# Side-chain requirements of a minibinder for a pyroglutamyl-peptidase I-like protein

A binder that lies between two β-strands has to satisfy backbone hydrogen bonds along both edges while fitting its side chains into the surfaces above and below the sheet. This was the problem posed to a 64-residue minibinder by the pyroglutamyl-peptidase I-like protein of Elasmobranchii. All structures and outcomes described here were predicted by computation, and none was tested experimentally.

Target sequence: MDIQDNTWICYTVLYNPQELKKLGSGDKIRLETVELPVHYQRVREILSRIWETQQPQLAVHVGVGTASKLIILEQCARNQGYKDPDVCGCYAAGSCCVDGGPEKIESLIDMRSVCKNLTGLDIAIIYSRDAGRYLCEYAYYLSLYHGNQKAAFIHIPRLSNGLTVEQLGKALWMILQELLHQLDTQREPSVL

Starting binder sequence: MSDEDKMLIYLIAPFDDKDPKQREEIKQLILGVFEIVIRESAKAQGLSEEQLQKMLKKFRESFQ

A model of the two together, with the target as the first chain:
């Protein structure tokens, strides 16, 4: 199942951001990174295991967009219409992410609101409701499905567009903070 | 929730062995995010520059 150990960076930070105090975790964030192979079956296996065993409070999928200088936040993912082969030439079984799953799953986070609330970015940011049915959207759907909609998908521009790692890294960090803020304000209360 | 559980956040990125330049760019971007988080954490805790550099060194070593 494992193309490699899929977690290649794990870091726990003691972080006291004023905006994150509302999340109930106090000042501690554990960030982990996962590399997903461009392979439908492996992605399904990896994400199912993550959500079954680790159950992150938020999964942020990052994909490289087109040649544009835009960051794009994807509101939702669709279950069907996956017609492109993966790097091994394989196709999504039934052209869908989850047999019998909902046709569309939206993030709990309102990406339009995230775009509106972000200030000070040097990079234009927009949101989208059609991620294009590539393998990244397939993965995003699985996280939304298994993770109770606690996921986001960010298309980033390529660095060849004259953007620096520092600019994109800062932008991603600012986006992450706003995603966490919005997730806290938009979560359903626990059912007693 | 009152315990000291950490908020677990995943950054999930694809890799394609046939596009190693893209993979490296995404990797450097994610490293940049981690270093920013570490710097902000150190600032929020009032840590000295020496303590910050020790944290960054430890992080960079764990990445390799």
């Amino acid at each position: 199942m494992d193309i490699q150990d899929n977690t290649w960076i794990c870091y726990t930070v003691l972080y006291n951001p004023q905006e994150l105090k509302k999340l109930g975790s106090g000042d501690k964030i554990r960030l982990e990174t996962v590399e997903l192979p461009v392979h439908y079956q492996r992605v399904r296996e990896i994400l199912s295991r993550i959500w079954e065993t680790q159950q992150p409070q938020l999964a942020v999928h990052v994909g490289v967009g087109t040649a544009s200088k835009l960051i794009i936040l994807e509101q939702c993912a669709r279950n069907q219409g996956y017609k492109d082969p993966d790097v091994c030439g394989c196709y999504a079984a039934g052209s869908c992410c989850v047999d019998g799953g909902p046709e569309k799953i939206e993030s709990l986070i309102d990406m339009r609101s995230v775009c509106k609330n972000l200030t000070g970015l040097d990079i234009a940011i927009i949101y989208s409701r059609d991620a294009g049915r590539y393998l990244c959207e397939y993965a995003y759907y699985l996280s939304l499905y298994h993770g109770n909609q606690k996921a986001a998908f960010i298309h980033i521009p390529r660095l060849s567009n004259g953007l620096t790692v520092e600019q994109l890294g800062k932008a991603l960090w600012m986006i992450l903070q706003e995603l966490l803020h919005q997730l806290d304000t938009q979560r359903e209360p626990s059912v007693l | 929730m009152s315990d000291e559980d950490k908020m677990l956040i995943y950054l999930i990125a694809p890799f394609d062995d046939k596009d190693p330049k893209q993979r490296e760019e995404i990797k450097q971007l994610i490293l940049g995010v981690f270093e920013i988080v570490i710097r902000e954490s150190a600032k929020a805790q009032g840590l000295s520059e020496e303590q910050l550099q020790k944290m960054l060194k430890k992080f960079r070593e764990s990445f390799q």

In the starting model, binder residues 7–13 formed a strand paired with target residues 28–36 on one side and 57–62 on the other. A loop led into the binder's first helix, which lay against target V64, L172 and W173. Each round introduced substitutions into the baseline, the best binder up to that point.

## 1. I9->V/Q22->N/E25->K

The binder with I9->V/Q22->N/E25->K was a much stronger predicted hit than the starting design and became the baseline. In the strand, valine kept contact with target I29, L31 and L180 but lost L58. In the first helix, N22 left target V64 and K25 left target L159. The pose shifted, and binder D17 formed a salt bridge with target R158. Removing a negative charge near that arginine may have helped, although no substitution was isolated.

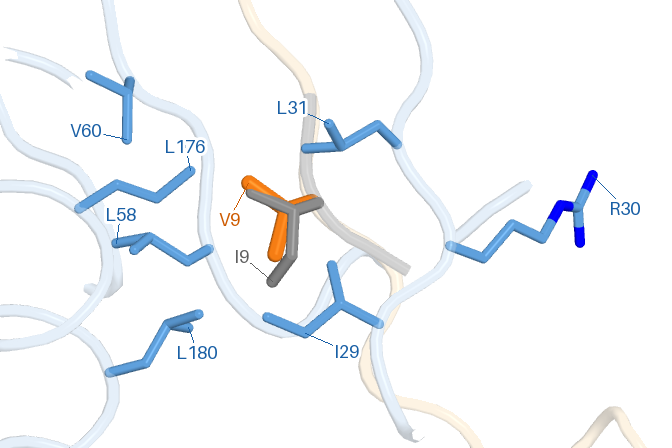
Binder I9->V, with the old side chain in gray, the new one in orange and target residues, including I29, L31 and L180, in blue. Each close-up shows one of several predicted models, with close polar atoms joined by dashes; the discussion ignores those that don't recur across predictions.

## 2. N22->Q/F59->A

For the N22->Q/F59->A variant, computed binding was stronger than that of the baseline, and both substitutions were carried forward. Binder residue 22 only grazed target R158 in either form, and alanine in the second helix touched target T33 as phenylalanine had. These contacts did not explain the gain. Elsewhere, binder K18 engaged target P85 and V87, while the D17 salt bridge was lost.

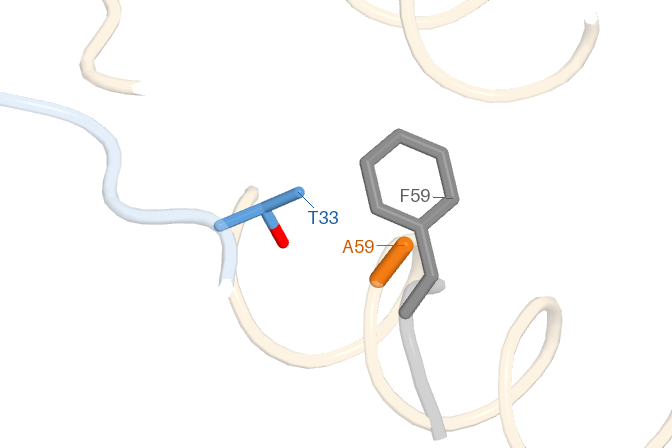
Binder F59->A beside target T33.

## 3. L11->Y/I12->L

In the L11->Y/I12->L variant, predicted recognition of the target was far poorer than in the baseline. Binder I12 had paired through its backbone with target V60 and V62, whereas L12 paired with target C10 and V34 in a shifted pose. The bulk of tyrosine, or the loss of a strand-favoring β-branched residue, may have disturbed the strand's alignment.

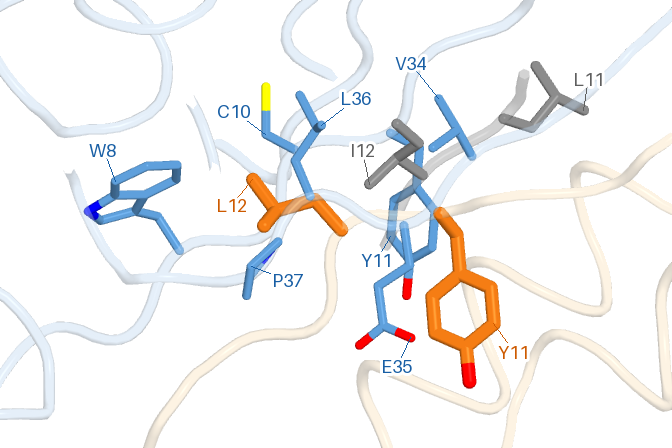
Binder L11->Y/I12->L near target C10, Y11 and V34, with the old binder laid onto the new pose.

## 4. A13->H/S41->V/Q45->I/Q51->Y

Introducing A13->H/S41->V/Q45->I/Q51->Y sharply lowered modelled binding. At the strand's end, H13 reached target V38 but lost backbone pairing with V34, and the pose moved. In the first helix, V41 stayed on target W173, but I45 could not reproduce glutamine's hydrogen bond to the target I29 backbone. Binder residue 51 had no lasting contact in either form. Either lost bond could have contributed.

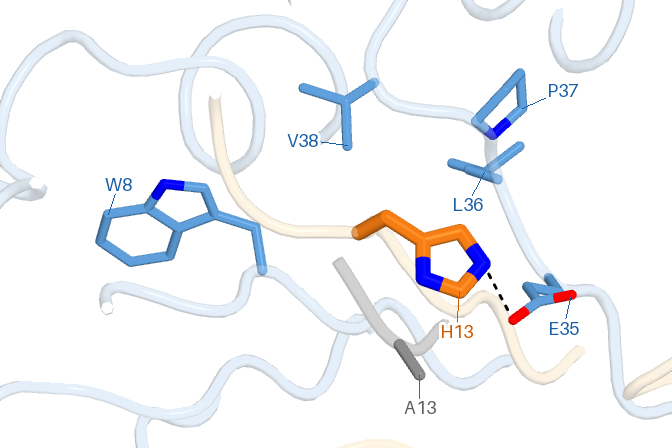
Binder A13->H near target L36 and V38, with the old binder superimposed on the new pose.

## 5. V9->I/D17->S/I26->D/I30->V

Applied to the baseline, V9->I/D17->S/I26->D/I30->V favored predicted binding, and this variant became the new baseline. In the first helix, D26 kept the contact with target V64 and added a salt bridge to R158, while residue 30 moved from target V64 to V62. Binder I9 still met target L31 and L180, and loop residue 17 remained peripheral. The new charge pair was a plausible contributor, but its effect was not separated from the others.

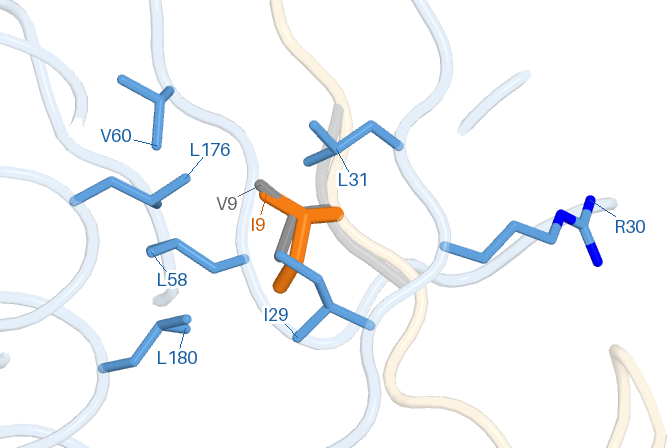
Binder V9->I among target I29, L31, L176 and L180.

## 6. M7->W/Y10->D/I12->T

The binder with M7->W/Y10->D/I12->T was a weaker predicted hit than the baseline. All three strand positions kept their backbone pairing despite a shift in pose, and W7 reached further, to target L183 and R187. However, D10 lost tyrosine's contacts with target V34, I50 and Q54, and T12 gave up target L36 and L47 while hydrogen-bonding to H61. Small polar groups probably suited this largely nonpolar face poorly.

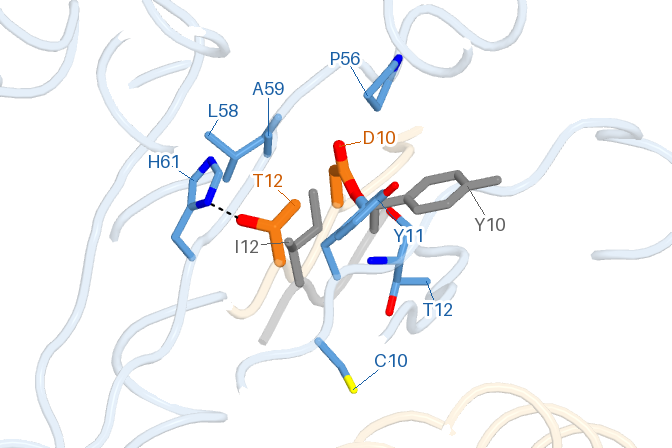
Binder Y10->D/I12->T near target P56, A59 and H61.

## 7. L8->M/D16->L/F63->I

For L8->M/D16->L/F63->I, computed binding was far weaker than that of the baseline. The strand was displaced, with M8 now lying along target T12, V13 and L14. In the loop, L16 lost aspartate's hydrogen bonds to the backbone of target L135 and C136, and near the C-terminus residue 63 moved from target E35 to Y11. Loss of the loop's polar anchor may have encouraged this rearrangement.

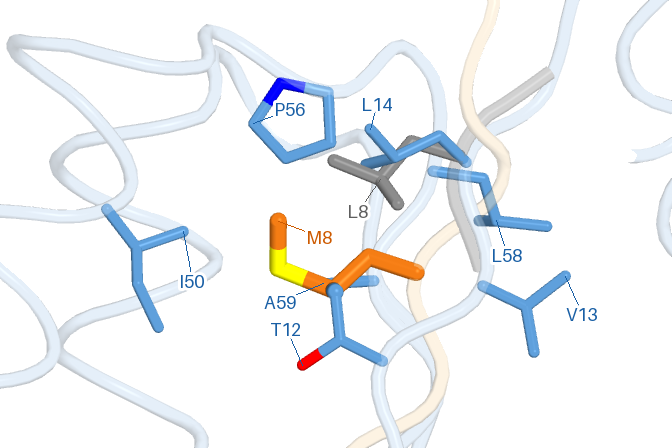
Binder L8->M near target V13, I50 and P56, with the old binder laid onto the new pose.

## 8. Y10->S/L11->F/K27->M/F34->I

In the Y10->S/L11->F/K27->M/F34->I variant, modelled recognition was poorer than in the baseline. In the strand, S10 retained packing only against target P56, although F11 gained target L31 and V60. In the first helix, M27 lost the salt bridge to target E35, and I34 no longer reached target V62 or L172. The added ring apparently could not offset the lost aromatic packing and charge pairing.

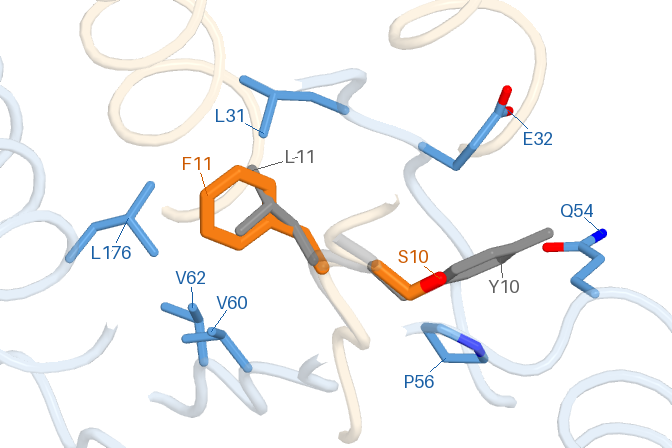
Binder Y10->S/L11->F among target L31, P56 and V60.

## 9. I9->V/P14->V

Introducing I9->V/P14->V left predicted binding essentially intact, and the baseline was retained. Binder V9 kept its strand pairing and also touched target I29. In the loop, V14 gained target H61, L135 and A139 and a backbone hydrogen bond with V62, consistent with valine having the amide hydrogen that proline lacks. The loss of proline's rigidity may have offset these gains.

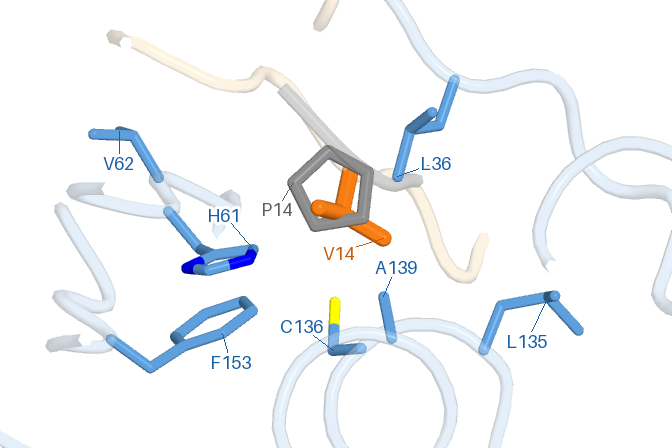
Binder P14->V near target H61, V62, C136 and F153.

## 10. L11->M/F34->E/S41->W

Applied to the baseline, L11->M/F34->E/S41->W strongly disfavored computed binding. Binder M11 preserved strand pairing, and W41 touched target I29 as well as W173. In the first helix, E34 kept target T33 but lost V62 and L172. Placing a carboxylate beside this hydrophobic patch probably carried a desolvation cost, though the other substitutions may have shared responsibility.

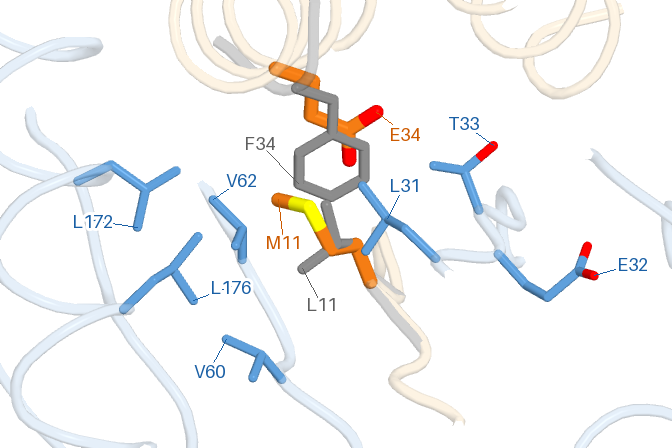
Binder L11->M/F34->E near target L31, T33, V62 and L172.

## 11. K18->F/D26->L

The binder with K18->F/D26->L was predicted to be a weaker hit than the baseline. Loop residue F18 rested against target P85, D86 and V87 without lysine's hydrogen bond to the P85 backbone. Helix residue L26 kept target V64 but lost the R158 salt bridge. Nonpolar contact seemed an inadequate replacement for one or both polar interactions.

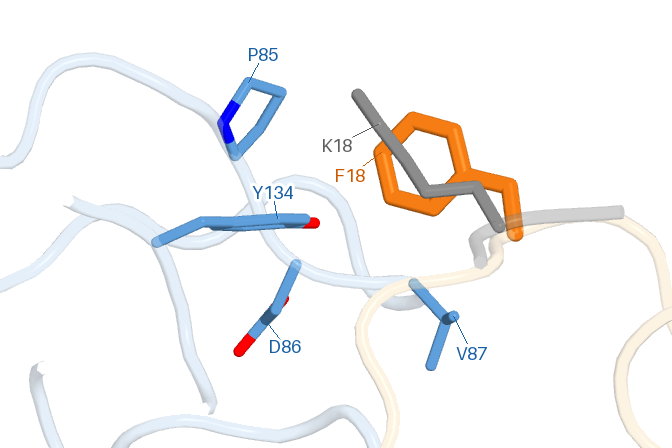
Binder K18->F beside target P85, D86, V87 and Y134.

## 12. P14->V/F15->H/K18->L/V30->I

For P14->V/F15->H/K18->L/V30->I, modelled binding was on par with that of the baseline, which stayed in place. In the loop, V14 again paired with target V62 and H15 hydrogen-bonded to target E35, whereas L18 lost the bond to target P85. Helix residue I30 spread across target V62, G63 and V64. These gains and losses may have cancelled, or each may have been small.

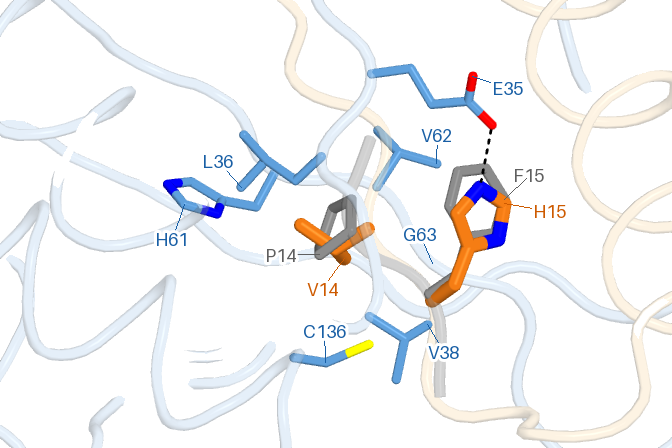
Binder P14->V/F15->H near target E35, H61 and V62.

## 13. A13->I/K18->R/D26->P

In the A13->I/K18->R/D26->P variant, predicted recognition was much poorer than in the baseline. Binder I13 lost the backbone pairing with target V34 and L36, suggesting that the strand's end had little room for a larger side chain. Binder R18 lacked the hydrogen bond to target P85, while P26 removed the salt bridge to target R158 and may have distorted the first helix.

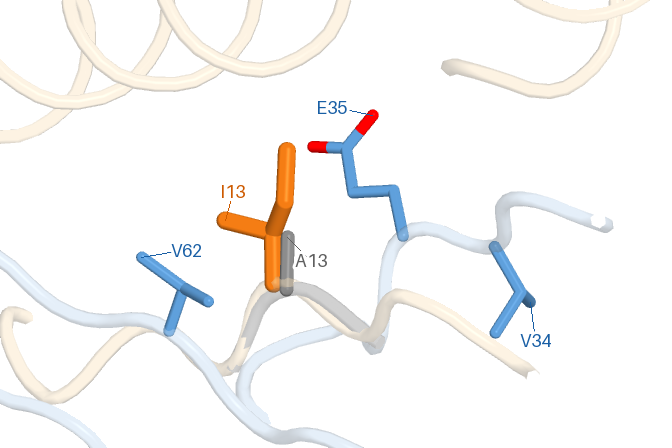
Binder A13->I near target V34, E35 and V62.

## 14. A13->V/D16->E

Introducing A13->V/D16->E lowered computed binding. Even valine at binder position 13 was accompanied by loss of pairing with target V34 and L36. Loop residue E16 still touched target Y134 but no longer bonded to the L135 and C136 backbone. Because neither substitution changed charge, size and geometry were the likelier causes.

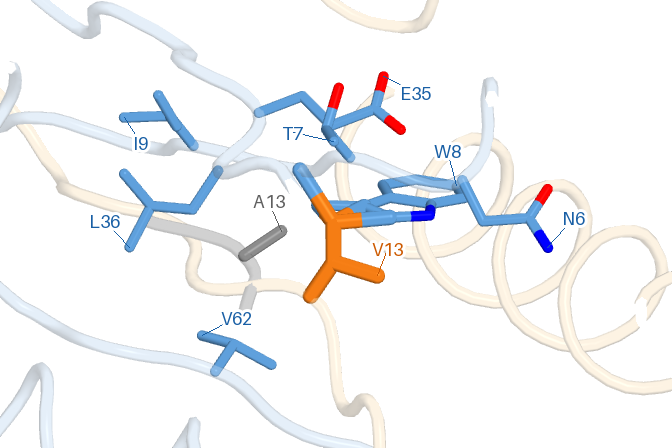
Binder A13->V near target W8, E35, L36 and V62.

## 15. D3->H/Y10->K/F34->R

Applied to the baseline, D3->H/Y10->K/F34->R heavily disfavored predicted binding. Near the N-terminus, H3 lost contact with target R30. Strand residue K10 formed a salt bridge with target E32 and a hydrogen bond with Q54, but lost V34, A59 and backbone pairing with L58. Helix residue R34 hydrogen-bonded to target T33 while leaving V62 and L172. The new polar bonds apparently did not compensate for the lost aromatic packing.

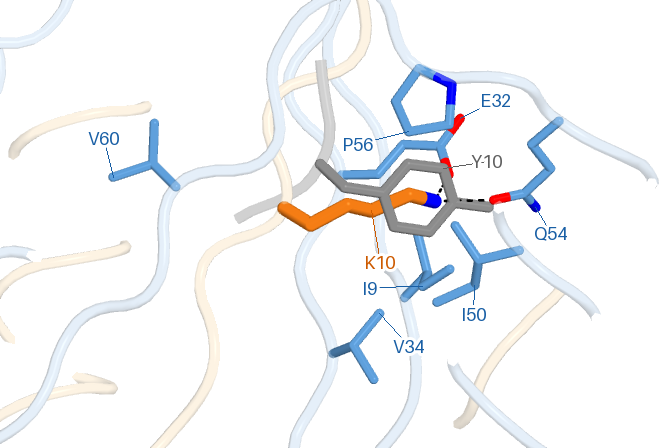
Binder Y10->K among target E32, I50, Q54 and P56.

## 16. K6->M/D26->V/V30->F/V37->I

The binder with K6->M/D26->V/V30->F/V37->I was a far weaker predicted hit than the baseline. Just before the strand, M6 lost target K28 and I29. In the first helix, V26 lacked the salt bridge to target R158, F30 moved from target V62 to V64 and I156, and I37 left target W173. The pose shifted and the start of the strand lost backbone bonds, possibly because the bulkier helix face no longer fitted.

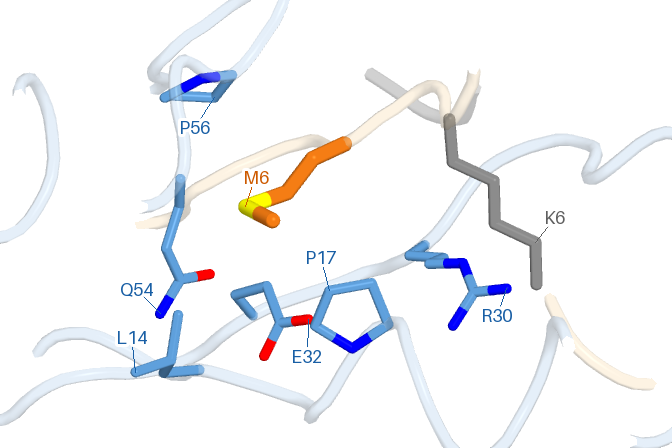
Binder K6->M near target L14, P17 and R30, with the old binder superimposed on the new pose.

## The best design and the preferences of the site

The best design came from round 5 and was predicted to bind far better than the starting binder, from which it differed by D17->S/E25->K/I26->D/I30->V/F59->A.

Final binder sequence: MSDEDKMLIYLIAPFDSKDPKQREKDKQLVLGVFEIVIRESAKAQGLSEEQLQKMLKKARESFQ

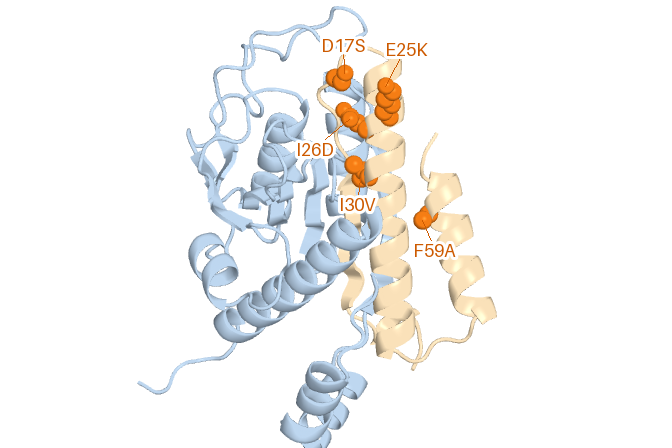
The whole final complex, with the target in pale blue, the binder in pale orange and side chains that differ from the start as orange spheres.

The predictions favored a binder whose residues 7–13 stayed paired along both edges. Since substitutions were always combined, the preferences at individual positions remained inferences. In the strand, they pointed to tyrosine at 10 against target V34, I50 and P56, isoleucine at 12 against target L36 and H61, and a residue as small as alanine at 13. Position 9 accepted isoleucine or valine, and position 14 proline or valine.

Beyond the strand, the models favored a hydrophobic helix face, with F34 against target V62 and L172 and modest aliphatic residues at 30 and 37. Around it they favored specific polar partners: D16 for the backbone of target L135 and C136, D26 for target R158 and, less certainly, K18 for target P85. The predictions weighed against enlarging binder residue 13, replacing the rings at 10 and 34 with smaller or charged groups, and exchanging the aspartates at 16 and 26 for nonpolar side chains.